# A minibinder for an EfeO-type cupredoxin-like domain

The target is an EfeO-type cupredoxin-like domain-containing protein from Burkholderiales, or possibly one domain of it.

Target sequence: MAAVLALGLYVSQAVAQESPVVSIKEFMFVPMSTTIKAGSTVTWKNLDDEAHSIIAEGGLFRSDALDQNGTFSFRFDKPGVYKVVCGLHPNMKETITVE

The binder is a helical protein of 94 residues.

Starting design: SIYEKIIKHIKEQLEEVGEVLKDYFSKKQVEEIKKELYEQFKEHASLFLNLENTEELLELRKNIVKVLKKYAGDKLSEKELKMLAGDAVNIVLN

Predicted complex (target, then binder):
């Protein structure tokens, strides 16, 4: 019982970290720039009926194609600036800044 | 100044947008669209300093769809208009 309560307190503190959602809507990442702290997880959700994918330039990650309401998540542990693109629509780009 | 750099950037990127638009509009229409889009990006120039502003980004995109629809009439679908507006936003703001 006490160990479960202590874990619950740790989870509450961890939940205070940002867990932003980037929407893919009408052929754009929304927002087009996101700033997070190292250790945060970003989730992408495709709101278009068109398929989209999530690719970090430099190869850090690559999702499968996401159909409508599909999601992809990635935890950023290393500070840096990450360009993220749609593999299906090359003009679609955003920046994730990890501090 | 940062404003002068933003204006120069908008003008330069709108040339690339014009190349995309040429597949869908006449040469005369492309020039008129570029002039209207220039005013839209200039009006929303604050986005170049804060791309985390979702509300302003979506408003700009909506306004660009309206500009394109004015020139397209019935010739382009809503999906095509949204794709072209997305291209304009992505090309100019990135």
């Amino acid at each position: 019982m006490a160990a479960v309560l202590a874990l619950g307190l740790y989870v509450s503190q961890a939940v205070a970290q940002e867990s932003p959602v980037v929407s893919i809507k009408e052929f754009m990442f929304v927002p087009m720039s996101t700033t997070i702290k190292a250790g945060s997880t970003v989730t992408w959700k495709n709101l278009d009926d068109e398929a989209h994918s999530i690719i970090a330039e430099g190869g850090l990650f690559r999702s499968d194609a996401l159909d409508q309401n599909g999601t992809f998540s990635f935890r950023f542990d290393k500070p840096g600036v990450y360009k993220v693109v749609c593999g299906l629509h090359p003009n679609m780009k955003e920046t994730i800044t990890v501090e | 100044s940062i404003y002068e750099k933003i204006i120069k950037h908008i003008k330069e990127q709108l040339e690339e947008v014009g190349e995309v638009l040429k597949d869908y509009f006449s040469k005369k229409q492309v020039e008129e669209i570029k002039k209207e889009l220039y005013e839209q990006f200039k009006e929303h120039a604050s986005l170049f300093l804060n791309l985390e502003n979702t509300e302003e980004l979506l408003e700009l995109r909506k306004n660009i769809v309206k500009v394109l629809k004015k020139y397209a009439g019935d010739k382009l679908s809503e999906k095509e208009l949204k794709m072209l507006a997305g291209d304009a936003v992505n090309i100019v703001l990135n």

The site centers on the target's strand and loop residues K25 to T35, including hydrophobic F27, M28, V30 and M32. Beside them lie the target's acidic D49 and E50, and its N91, M92 and K93. The binder meets this surface with helix 3, the loop before it, and helix 4.

All structures and outcomes here are computed predictions, unverified by experiment. Each candidate is made from and compared with the template, the best design so far. Mutations are always in the binder, and carry forward only when a candidate becomes the template.

## Around the target's methionines

Is the L93V/N94D candidate a stronger binder than the template?

Prediction: No, about equivalent. At the end of helix 4, valine packs against target M32 as leucine does. The terminal aspartate replaces packing on target K93 with salt bridges to target K83 and K93. The charges suit each other, but the pair of mutations brings no net gain.

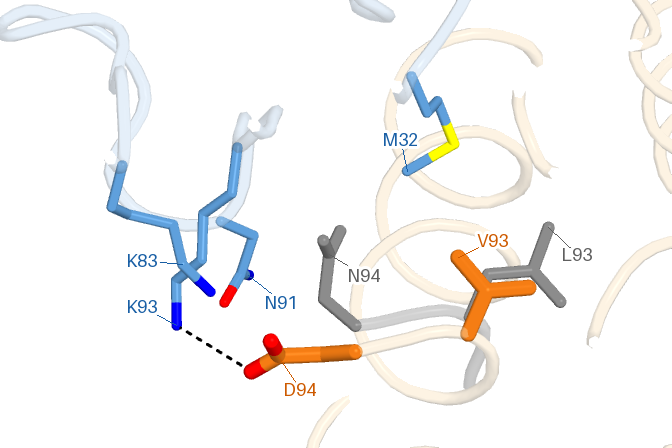
L93V/N94D near target M32, K83 and K93, with old side chains gray, new ones orange and target residues blue. Here and below, any dashes link polar atoms that lie close in one sampled model; some don't hold up in repeat predictions, and the text doesn't count them.

Would L57F hurt the binder's grip on the target?

Prediction: Yes, it would weaken binding. Phenylalanine in helix 3 touches the same target residues as leucine: M28, V30 and M32. However, binder L51 loses its backbone hydrogen bond and packing with M32, suggesting that the ring displaces the neighboring loop.

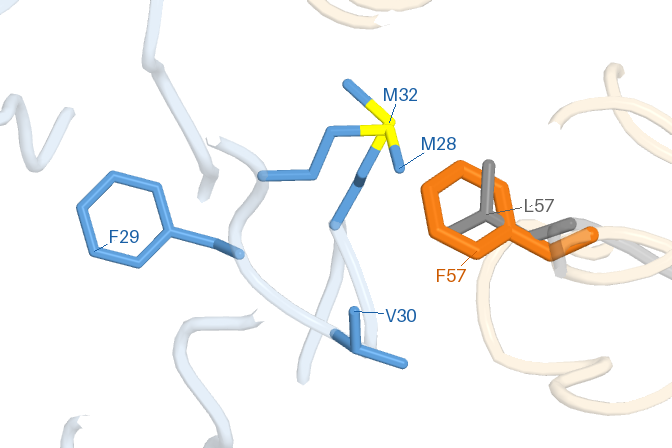
L57F beside target M28, V30 and M32.

Does E52A/L57R help, hurt or make no difference?

Prediction: It hurts badly, and no reliable bound arrangement emerges. Alanine cannot make the hydrogen bonds from the binder's loop residue E52 to target T35, while arginine brings charge to a hydrophobic patch. Either could be responsible.

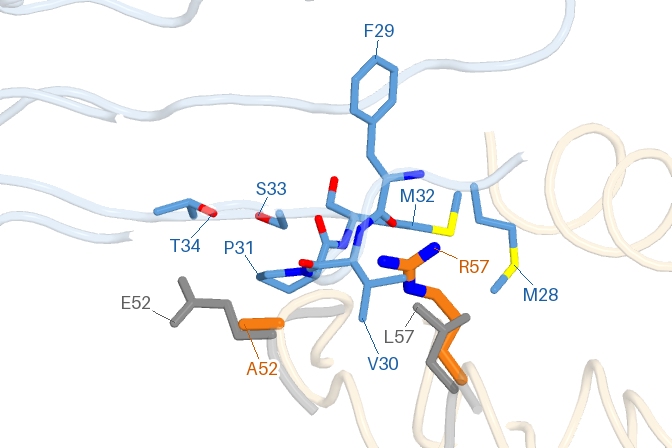
E52A/L57R laid onto the earlier design's pose, near target M28, V30, M32, S33 and T34.

## Helix 4 and the target's loops

True or false: K79R/M83V would outperform the template in binding.

Prediction: False, the two would roughly tie. In helix 4, arginine keeps lysine's salt bridge to target E50, and valine takes over methionine's packing on target F27. Each preserves the chemistry of the original contact.

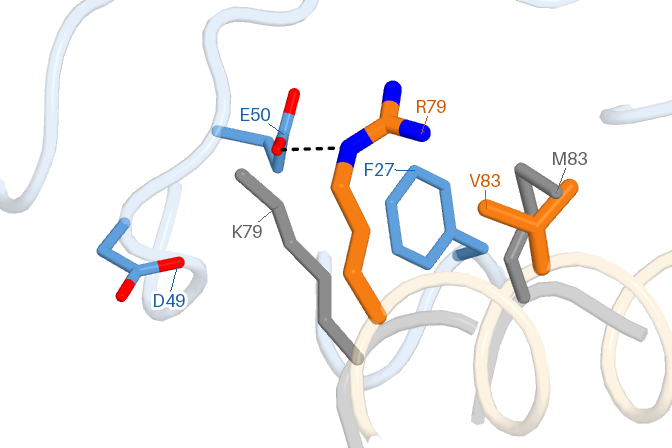
K79R/M83V beside target F27, D49 and E50.

Does G86V bind more strongly than the template?

Prediction: No, it is far weaker, and the model cannot place it with confidence. Binder G86, in helix 4, only grazes target E26, F27 and M28. Having no side chain probably lets the helix lie close here, leaving no room for valine.

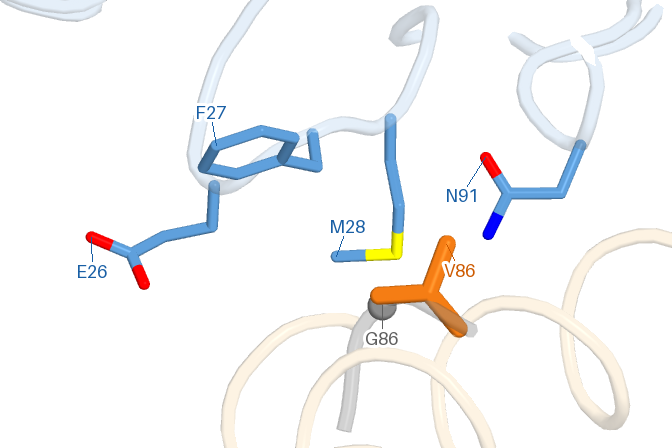
G86V facing target E26, F27, M28 and N91.

Would L57F/L93M loosen the binder's hold?

Prediction: Yes, it would weaken binding. Both new side chains keep their predecessors' hydrophobic partners, but binder L51 again loses its contacts with target M32, and binder E52 stops packing on target T34. This resembles L57F alone, and methionine offers no evident rescue.

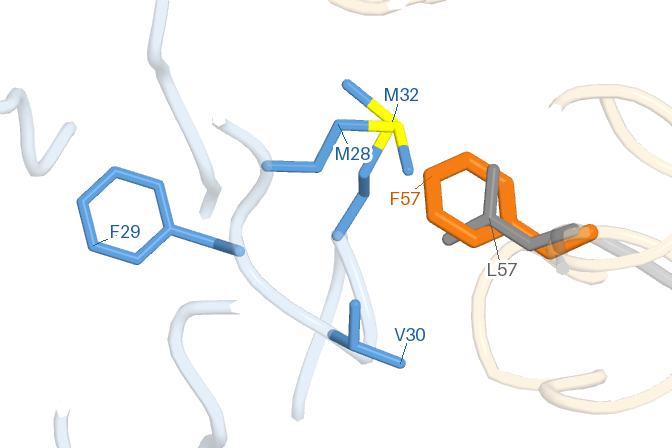
L57F beside target M28, F29, V30 and M32.

How does T54A/N90I rate: helpful, harmful or neutral?

Prediction: Very harmful, with no dependable complex to inspect. In the template, T54 of helix 3 rests on target V30, while N90 of helix 4 hydrogen-bonds to the backbone of target F27 and packs against target N91 and M92. Isoleucine's side chain cannot make that bond, though this candidate does not separate the mutations' effects.

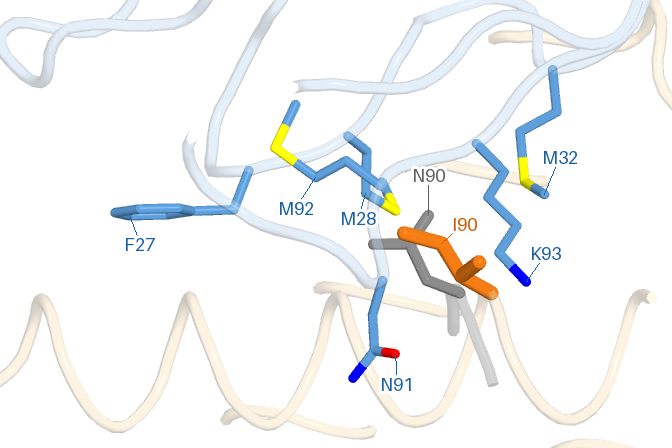
N90I among target F27, M28, M32, N91, M92 and K93.

## Across helices 3 and 4

True or false: T54S would bind better than the template.

Prediction: True, it would bind better. Serine keeps the hydroxyl but drops threonine's methyl group, exchanging packing on target V30 for a faint brush with V30 and P31. The smaller residue may let the nearby loop settle, as binder L51 now also makes a backbone hydrogen bond to target S33. This candidate becomes the template.

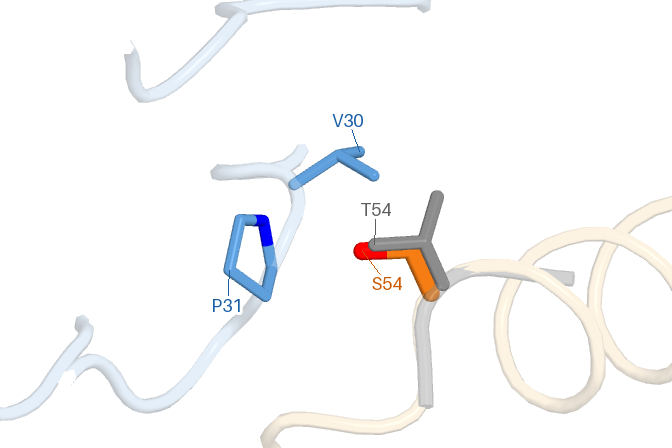
T54S next to target V30 and P31.

Is N90S a stronger binder than the new template?

Prediction: No, weaker. Serine loses asparagine's hydrogen bond to the target F27 backbone and only skims the surrounding residues, so it is probably too short despite being polar. Binder L51 also loses its bond to target S33, and extra packing elsewhere along helix 4 does not compensate.

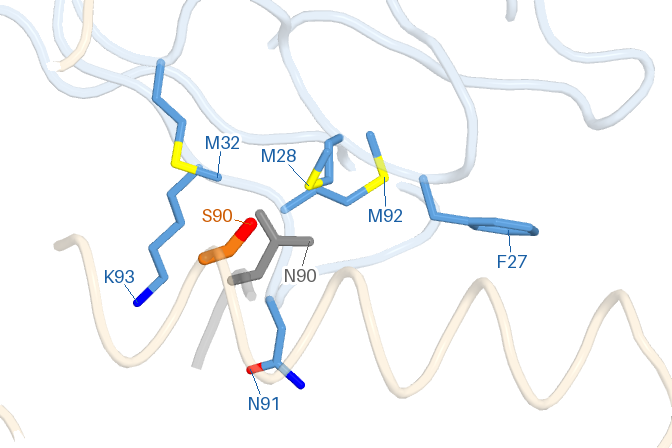
N90S among target F27, M28, N91 and M92.

Would L51G/L58R hurt the binder's grip?

Prediction: Yes, severely. Binder L51 packs on target M32 and S33 and pairs with their backbone, whereas flexible glycine keeps no lasting contact. Neighboring binder E52 loses its packing on target S33 and T34 and its bond to the T35 backbone. In helix 3, arginine replaces leucine's packing on target V30 with a positive charge near target K25. Loop disruption and repulsion may both contribute.

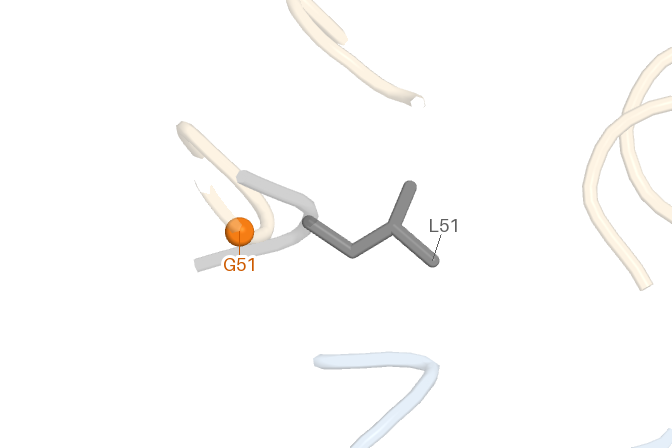
L51G, with the old binder laid onto the new pose and no target residue near enough to draw.

Does M83K help, hurt or leave binding unchanged?

Prediction: It is neutral. Lysine in helix 4 packs on target F27 as methionine does, presumably using its hydrocarbon stem while its charged tip stays in water.

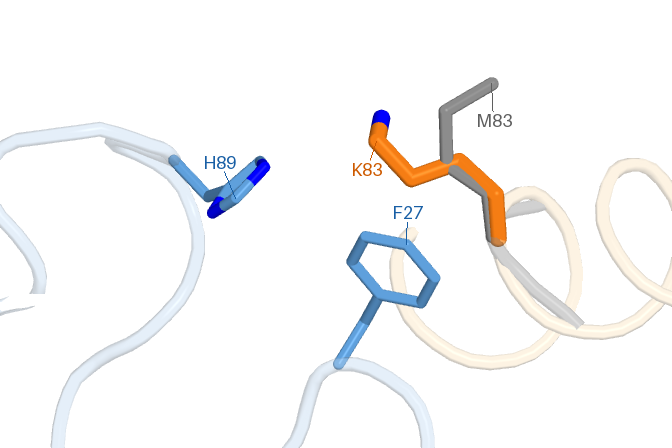
M83K near target F27 and H89.

## The outer helices and the target's F27 backbone

True or false: H9K/K34Q would outperform the template.

Prediction: True, it would outperform it. These positions lie in helices 1 and 2, and neither makes sustained contact with the target before or after mutation. The contacts do not explain the gain, and neither mutation can be credited alone. Both join T54S in the template.

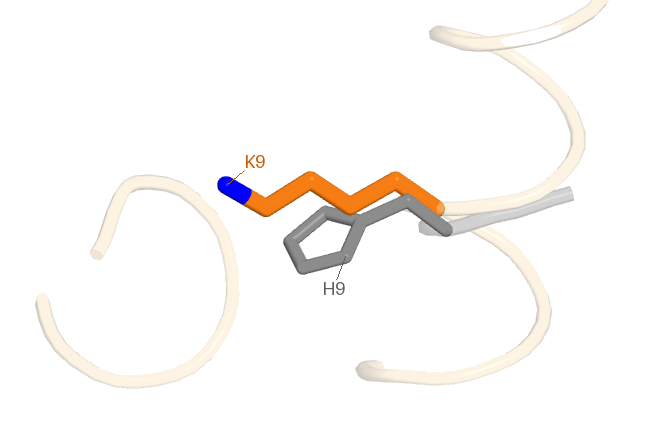
H9K, with no target residue near enough to draw.

Does N90Y make a stronger binder than the template?

Prediction: No, a far weaker one. Tyrosine packs against target M28, M32, N91, M92 and K93 and hydrogen-bonds to the F29 backbone, but the bond to the F27 backbone is gone. Binder I91 and N94 also lose contact with target N91 and K93, respectively. The ring may push the end of helix 4 away despite its own broad contact.

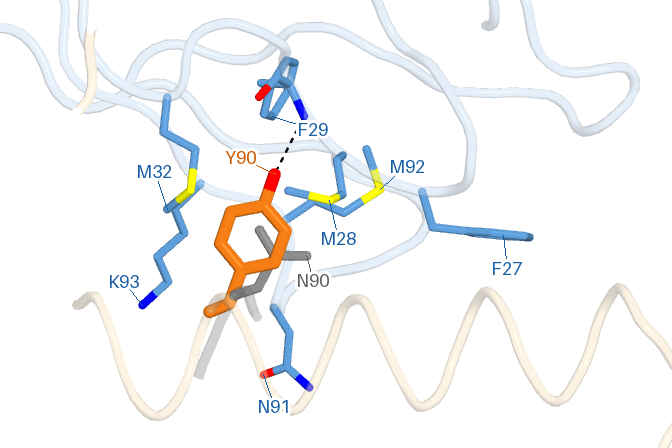
N90Y among target F27, M28, F29, M32, M92 and K93.

Would S46D weaken the binder's hold?

Prediction: No, binding should hold steady. Neither serine nor aspartate at this helix 2 position keeps in touch with the target, so the added charge has no evident partner there.

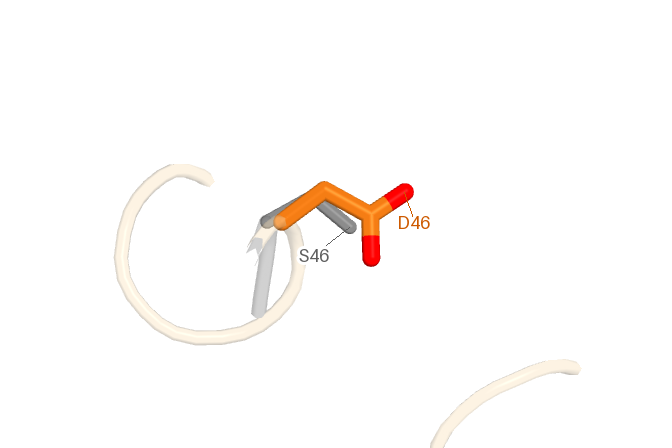
S46D, with no target residue within drawing range.

## The hydrophobic patch and its polar borders

Is L57M helpful, harmful or neutral?

Prediction: Harmful. In this template, leucine packs on target M28 and M32. Methionine keeps those contacts and also reaches target V30, so lost contacts cannot explain the decline. Together with L57F, this suggests that leucine's compact, branched shape matters beyond its hydrophobicity.

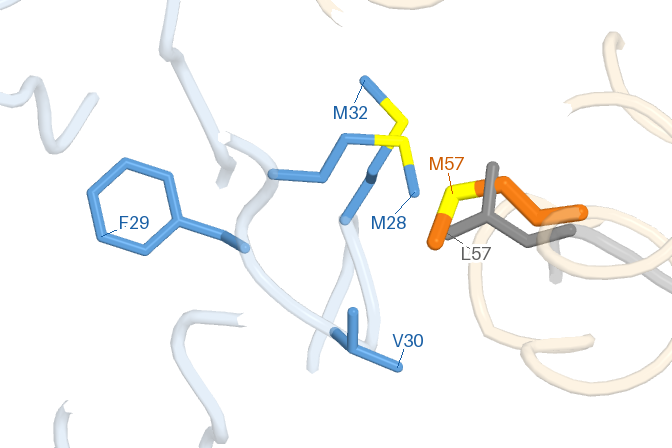
L57M against target M28, V30 and M32.

True or false: E52N/L93R would bind better than the template.

Prediction: False, it would fall far short. The shorter asparagine loses glutamate's hydrogen bonds to target T35 and only lightly touches P31, S33 and T34. Arginine still packs on target M32, but brings charge to a hydrophobic contact. Binder L51 loses its backbone pairing, and binder R61 its bond to the target E26 backbone. The loop appears unseated, though either mutation could be the cause.

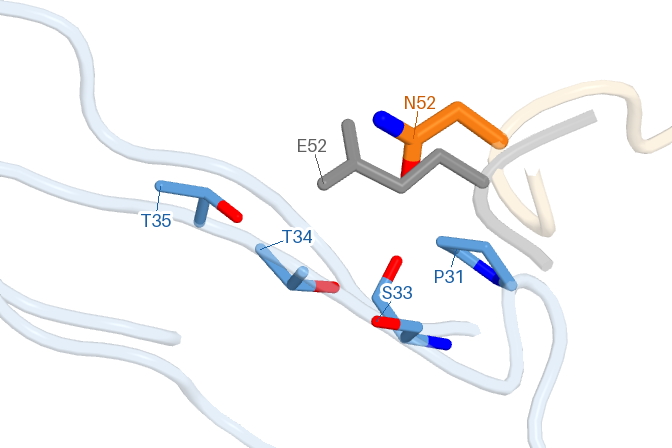
E52N near target P31, S33, T34 and T35.

Is K79Y a stronger binder than the template?

Prediction: No, about equivalent. Tyrosine gives up the salt bridge to target E50 but packs on both E50 and F27, while binder K82 loses its salt bridge to target E26. Aromatic packing may offset the lost charge pairs.

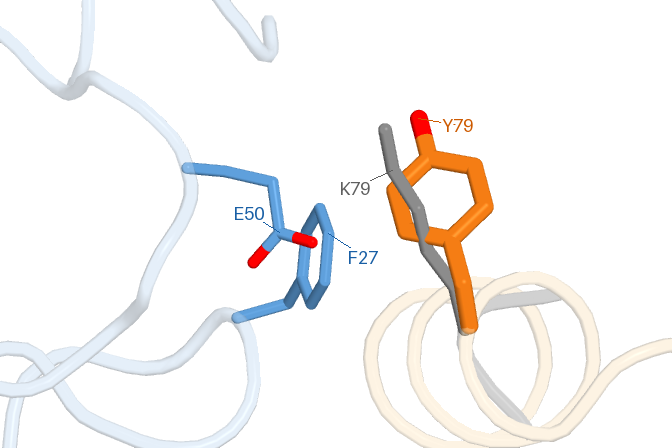
K79Y beside target F27 and E50.

Would R61S hurt the binder's grip?

Prediction: No, it would improve it. Arginine in helix 3 makes a salt bridge and a hydrogen bond to target E26 and packs on target M28, while serine keeps only the M28 contact. Binder K79 gains packing on target F27 and a salt bridge to target D49, though binder N94 stops packing on target K93. Removing a long side chain may let helix 4 settle more favorably. This candidate becomes the template.

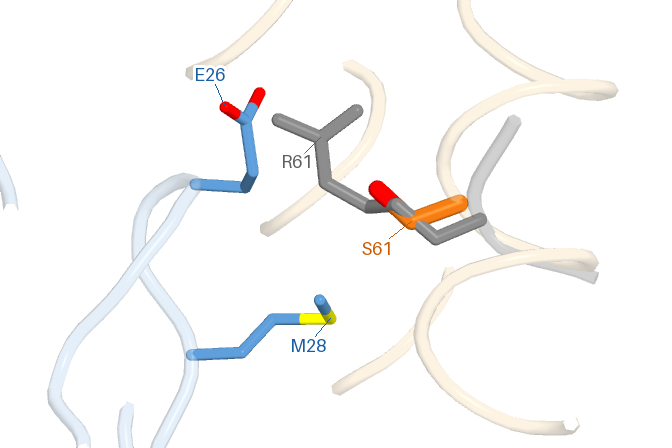
R61S near target E26 and M28.

## What this target wants

The best design carries H9K/K34Q/T54S/R61S. It is predicted to bind far better than the starting design, with a confidently modelled interface.

Final design: SIYEKIIKKIKEQLEEVGEVLKDYFSKKQVEEIQKELYEQFKEHASLFLNLENSEELLELSKNIVKVLKKYAGDKLSEKELKMLAGDAVNIVLN

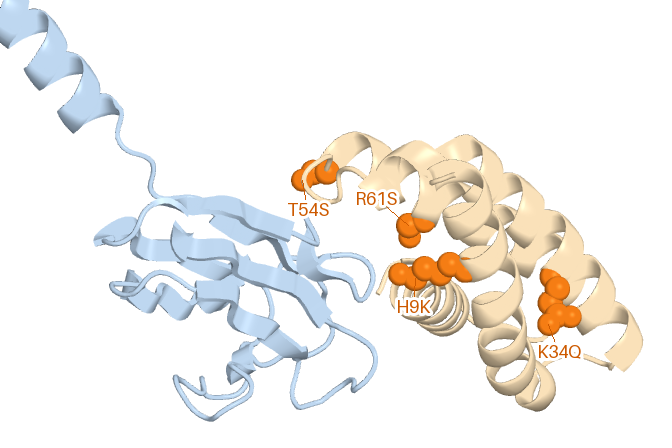
The final complex, with the target pale blue, the binder pale orange and side chains that differ from the start as orange spheres.

The predictions favor keeping the binder's L51 and E52 loop, paired with the backbone of target M32 and S33 and hydrogen-bonded to T35. They favor hydrophobic side chains over target M28, V30 and M32, supplied by binder L57, L58, V89 and L93. Leucine at 57 beats both phenylalanine and methionine, while small serines are preferred at 54 and 61.

In helix 4, the predictions favor glycine at 86 and asparagine at 90, whose side chain reaches the target F27 backbone. Binder K79 and K82 pair with the target's acidic residues, but there is latitude nearby: position 79 accepts tyrosine, and 83 accepts lysine.

The changes to avoid are bulk at binder position 86, replacement of N90 and disruption of the loop. Arginine on the hydrophobic patch is also suspect, although it appears only alongside other mutations. Throughout, a close fit seems to matter more to predicted binding than added contacts or salt bridges.